The target was ribosomal RNA small subunit methyltransferase G from an unclassified gammaproteobacterium, or possibly one domain of it. Its site centred on an exposed strand edge flanked by loops and helices.

Target sequence: MTLSDSVSTGLQALAQLPALQNYPCQHHAEDFERYLQLLQQWNRTFNLTAIRDAEDQVIRHLLDSLVLLPYLEADRIADVGTGAGLPGIPLAIADPRRQWSLIDSNTKKTRFVTQVKLDLNLHQVTVIHDRVETLSTGPFDQIICRAFKPLDQLVDSLSHLLSADGVILAMIGKPPDREAEAKLSQQGTIALIPLTVPGLNATRFLLTIKPKSRAAGV

Starting 65-residue minibinder: EYSEAMEEIIKWVLSRVRGAREDPSEEGREVTIRDPFGNVLDVPLTREREEEVERRLREFARRSQ

In silico complex, binder last:
């Protein structure tokens, strides 16, 4: 199956999900294909992803990112630990009206993401090559992360980037263990959301974390 | 019928309810489940019988299709 056929088939499956029916991603198929082509080309030299099969890349990179679309609520969103631009690039393509900051400390990955931004003319995307700990960009009303740090460290690592009502959107493969859940619940309000990724033989969840407000006048 | 991920959430919440019954510090604590449509279920960990919690979770899951 060609990359174009795989993207078309995957986007058709995505459109069948009730939650995604208001997000017509098929209009962006050429941009998704170009992103994956660039990823394949660069992956020959830089090992940006271990996934080499085109059908698996569509499922595990493209569709796995796009299932987050219903949960995007902010004008300014950060993708922390974006890596090869995941989930940030697929989301920015599908929802170009938001301002996207894609953040990673790895030089090879940010160079790749910058090339994607330029090649696809993604004016809504800002690529930031920096460590989150020293970053003062923001504030962001939503921060997305996937495989960035252990769950119990997310608030400590990211709270300085969040607006007062900001929310962390953590993509995970299983519910948090008891210790992580307890710590996060002490630090703020959490909610767990099931995600359905067409063709994926694994479970996916979105964990939302809204840290307690910094007290005004402290 | 609902997804494998939703079934894992049901099991996860029920495990938290069981664990909370033996721990007074869990009084007043909740877990929150959301679906893609903005529906919310807040589950008190200590105030309801496990059987009632399971019924509410499965009804929520059915509505979230």

All structures and outcomes here were computed, and none was measured experimentally.

The binder's first helix lay across target Leu192, Pro194 and Phe205, with its Trp12 reaching Pro175 and Pro176. Its first strand hydrogen-bonded to the backbone of target Leu192, and the following loop touched target Pro18, Ala19 and Tyr71.

The first variant, Ala5 to Ile in the binder's first helix, scored below the starting design. Alanine had packed against target Pro194, Thr203 and Phe205, whereas the variant could not be placed reliably. The branched side chain may have needed more room.

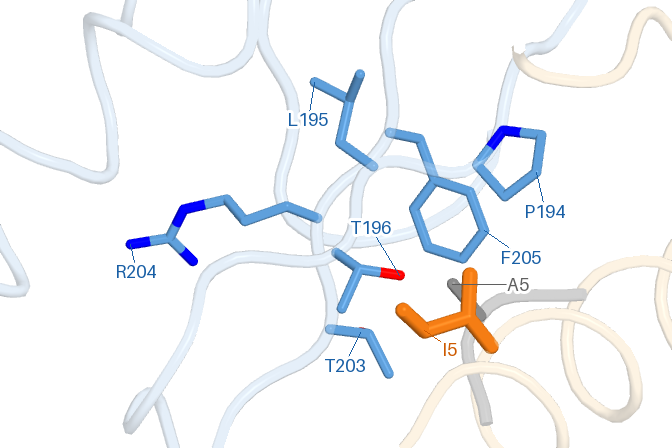
Ala5 to Ile beside target Pro194, Thr203 and Phe205, with the old side chain gray, the new one orange and target residues blue. These views use one predicted model apiece and draw its polar contacts as dashes; a bond that most other predictions lack is treated as absent in the text.

With Arg34 to Thr, in the binder's strand, the modelled interaction got much weaker. Arginine had rested on target Ala191 and Ile193 while its backbone bonded to Leu192. No dependable binding mode emerged with threonine, which was perhaps too short to cover that surface.

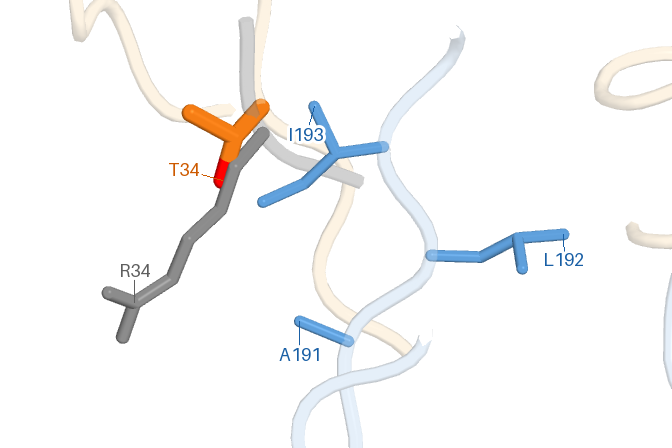
Arg34 to Thr beside target Ala191, Leu192 and Ile193.

Glu4 to Asp, near the start of the binder's helix, left the score about level. The shorter acid only grazed target Thr203, and binder Pro36 lost target Ala19, so neither contact seemed critical.

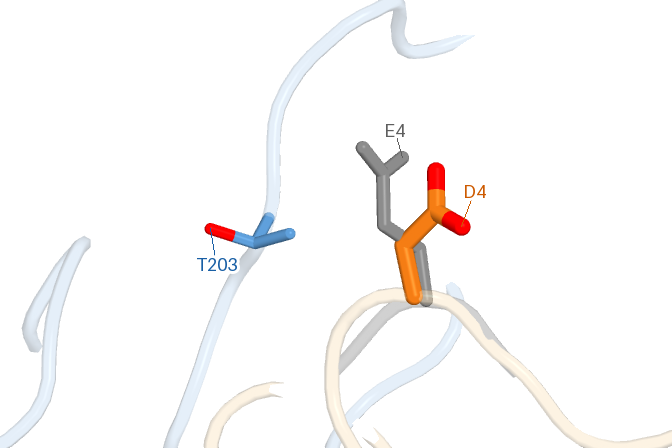
Glu4 to Asp near target Thr203.

One turn along, Glu8 to Leu also scored much like the starting design. Both side chains packed against target Thr203 and Phe205, suggesting that their carbon atoms did the work and the charge mattered little.

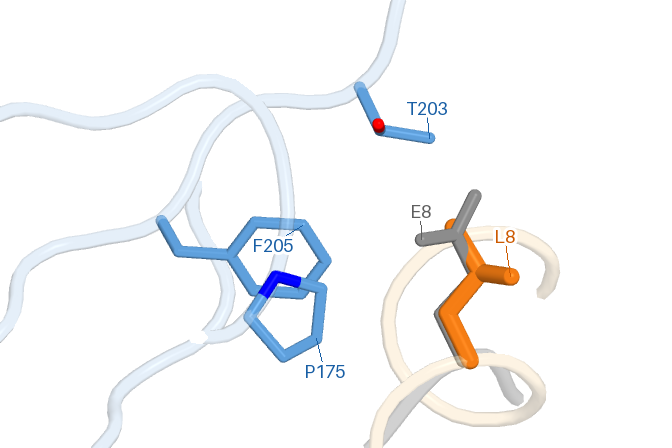
Glu8 to Leu near target Pro175, Thr203 and Phe205.

Arg34 to Glu made the binder far less likely to bind, by the model. The contacts with target Ala191, Leu192 and Ile193 gave way to an uncertain placement. The substitution both shortened the side chain and reversed its charge, and either could have mattered.

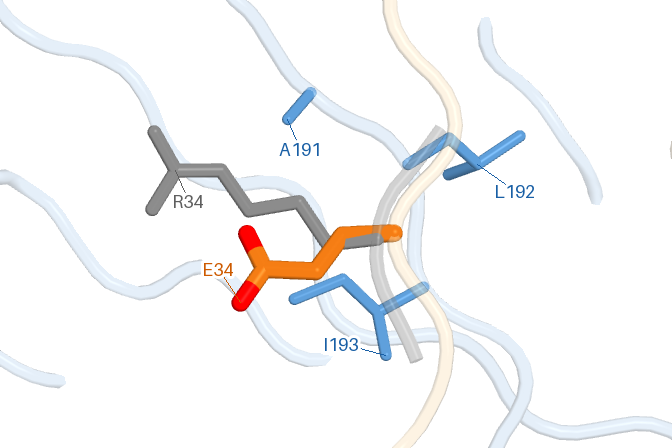
Arg34 to Glu beside target Ala191, Leu192 and Ile193.

Pro36 to Gln, in the loop after the binder's strand, was superior by the score and became the current lead. Proline had touched target Ala19 and Tyr71; glutamine met Pro18 instead, and binder Arg29 picked up target Gln186. Removing proline's ring may have let the loop settle more comfortably.

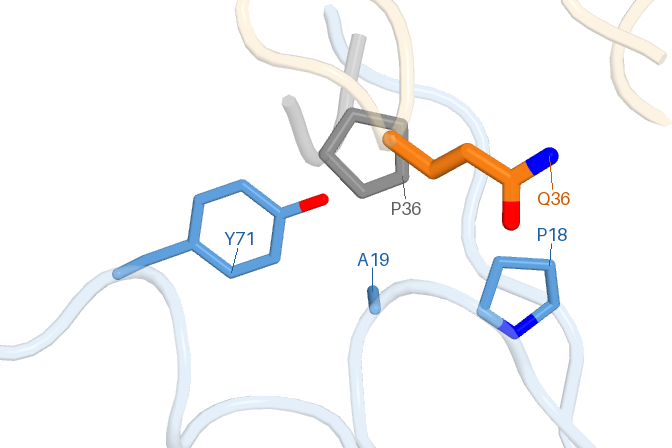
Pro36 to Gln near target Pro18, Ala19 and Tyr71.

Arg34 to Gln scored far below the current lead. Glutamine kept the backbone bond to target Leu192 and the packing on Ile193, but lost Ala191. Since threonine, glutamate and glutamine all fared badly, arginine's length, positive charge or both probably counted, although it had no evident salt bridge to the target.

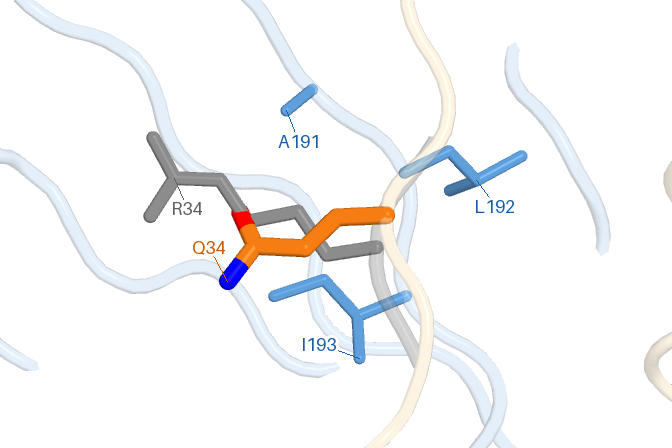
Arg34 to Gln beside target Ala191, Leu192 and Ile193.

Glu4 to Asp, tried on the Gln36 background, made no real difference to the score. Contact with target Thr203 again faded. Binder Arg29 left target Gln186 for Ala182 and a salt bridge with Glu181, with no net gain.

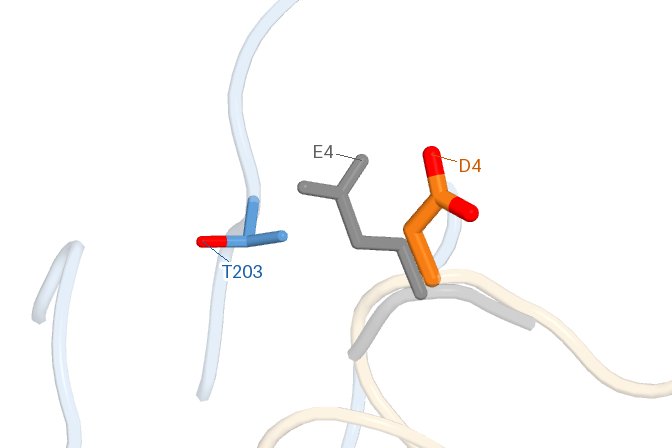
Glu4 to Asp near target Thr203.

Ala5 to Met proved inferior by the score. Methionine kept alanine's partners and added target Leu195, Thr196 and Arg204. Elsewhere, binder Tyr2 gained target Pro194, and binder Arg34 traded target Ala191 for Tyr71. The extra bulk may have shifted the binder, offsetting the wider contact.

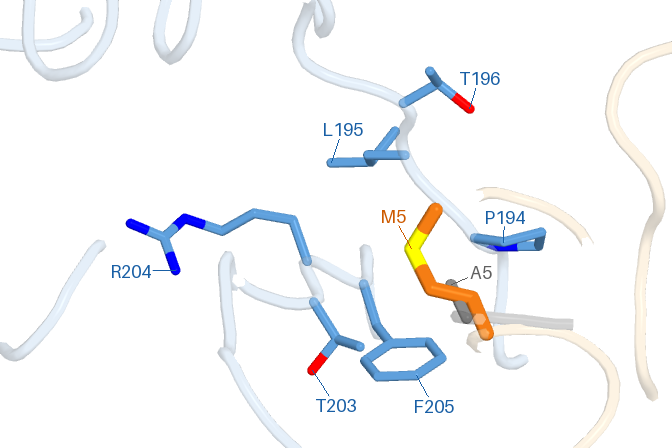
Ala5 to Met among target Pro194, Leu195, Thr196, Thr203, Arg204 and Phe205.

The modelled interaction got stronger with Arg16 to Leu, farther along the binder's helix, and this variant became the current lead. Arginine had formed a salt bridge with target Glu181 but sat close to the like-charged Arg178. Leucine packed against both, presumably relieving the repulsion, while binder Arg29 left target Gln186 and took over the salt bridge.

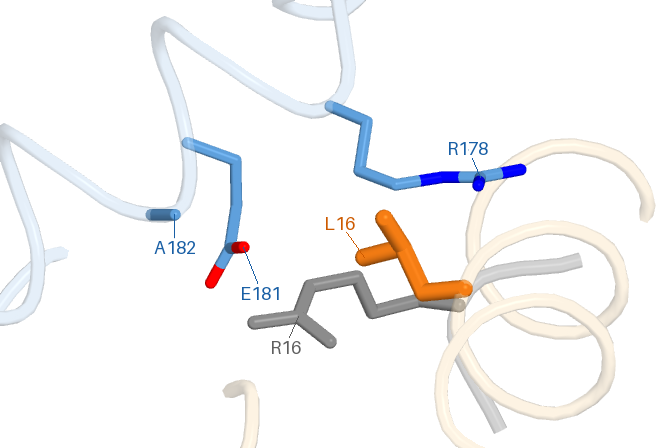
Arg16 to Leu near target Arg178, Glu181 and Ala182.

Ile33 to Val, in the binder's strand, scored below the current lead. Both residues merely brushed target Leu192, so the contacts did not explain the drop. The missing methyl group may have mattered to the binder's own packing.

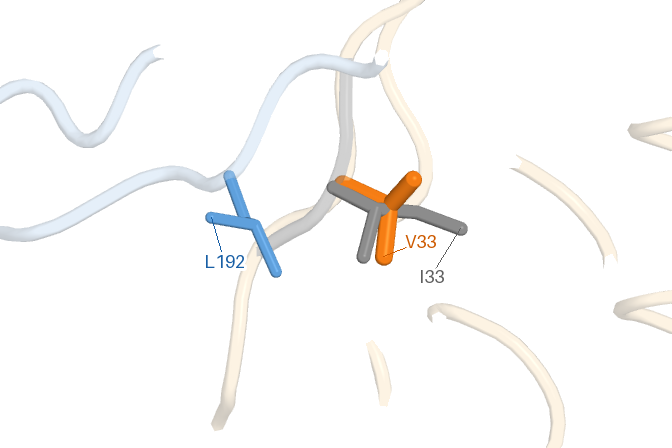
Ile33 to Val near target Leu192.

Pairing Ala5 to Glu with Asp23 to Glu left the binder much less likely to bind, by the model, and no convincing complex formed. The first put a larger, charged group where alanine had met target Pro194, Thr203 and Phe205. The second altered a binder loop with no persistent target contact. This variant could not separate their effects.

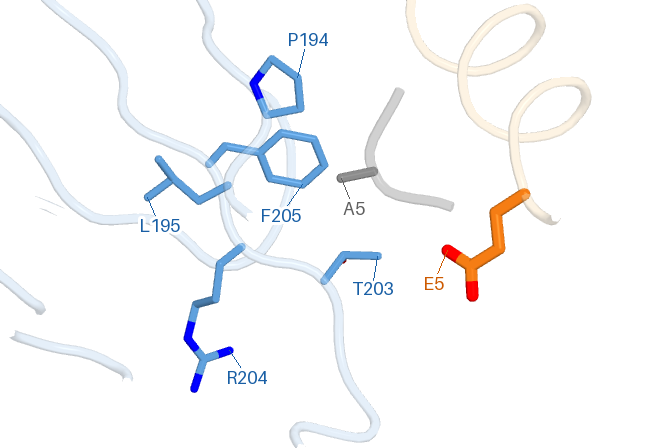
Ala5 to Glu, overlaid on the earlier design's pose, near target Pro194, Thr203 and Phe205.

Asp23 to Glu alone was also far inferior by the score, again without a reliable placement. Interface contacts offered no explanation, though aspartates often brace loops by bonding to nearby backbone. Since this substitution sufficed for a large loss, the paired result could not be pinned on Glu5.

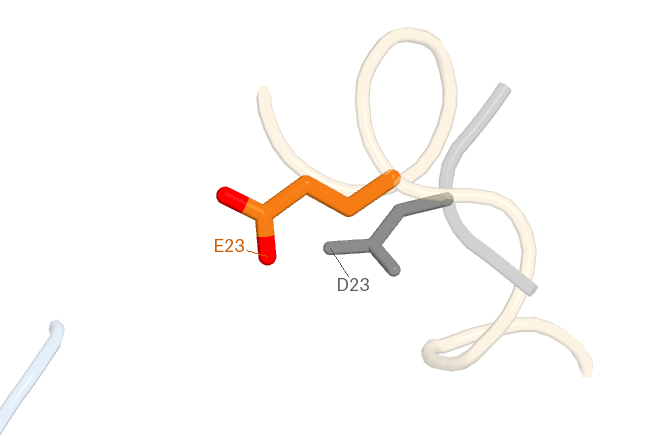
Asp23 to Glu, overlaid on the earlier design's pose, with no target residue close enough to draw.

Ala5 to Val made the modelled interaction much weaker. Valine still touched target Pro194, Thr203 and Phe205, and binder Tyr2 gained Pro194, but binder Glu8 lost Thr203. Together with isoleucine and methionine, this suggested that the helix sat best with a small residue here. Valine's branching, poorly suited to helices, may have added to the cost.

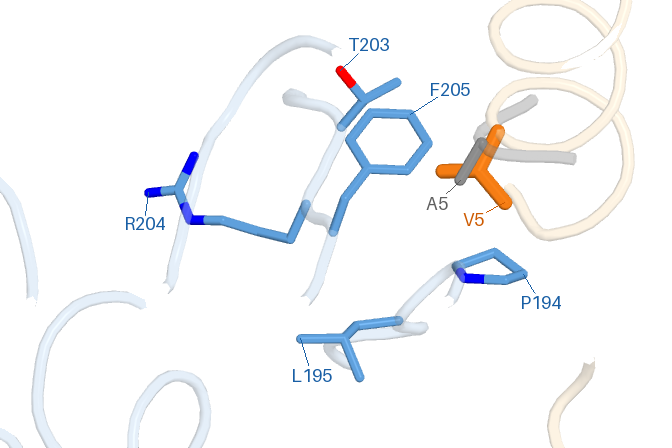
Ala5 to Val beside target Pro194, Thr203 and Phe205.

Ile9 to Ala together with Gly19 to Ala, both in the binder's first helix, scored above the current lead and replaced it. Isoleucine had packed against target Leu192, Ile193, Pro194 and Phe205, a patch that alanine hardly reached. At binder position 19, alanine rested on target Arg178, which glycine had only skimmed. Less crowding or a steadier helix could explain the gain, but neither substitution was tested alone.

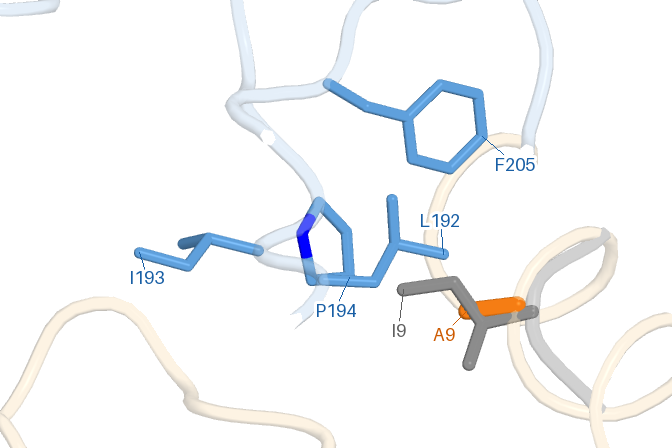
Ile9 to Ala near target Leu192, Ile193, Pro194 and Phe205.

That variant was the best overall and scored far above the start, with a confidently predicted interface. It carried Ile9 to Ala, Arg16 to Leu, Gly19 to Ala and Pro36 to Gln.

Final sequence: EYSEAMEEAIKWVLSLVRAAREDPSEEGREVTIRDQFGNVLDVPLTREREEEVERRLREFARRSQ

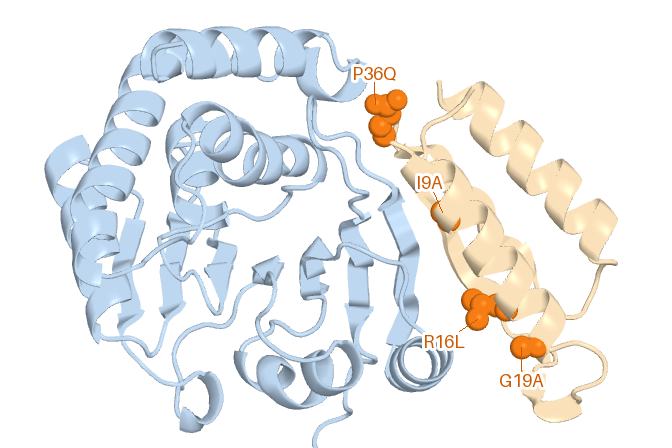
The final complex, target pale blue and binder pale orange, with side chains that differ from the start as orange spheres.

The predictions favored a binder with a small Ala5 against target Pro194, Thr203 and Phe205, and a long, basic Arg34 over target Ala191 and Ile193. Binder Thr32 and Arg34 paired with the backbone of target Leu192. Binder Trp12, never varied, packed on target Pro175, Pro176, Glu181 and Leu192 and hydrogen-bonded to Pro176's backbone.

Near target Arg178, the model preferred uncharged leucine at binder position 16, leaving binder Arg29 to engage target Glu181 and Ser185. Glutamine was favored over proline at binder position 36, which ended up on target Ala19 while binder Phe37 covered Pro18. Alanines at binder positions 9 and 19 were supported only as a pair, and positions 4 and 8 tolerated the substitutions tried. The changes to avoid, by these predictions, were enlarging binder Ala5, shortening Arg34 or removing its positive charge, and even conservative substitutions at Asp23 and Ile33, despite their having little or no target contact.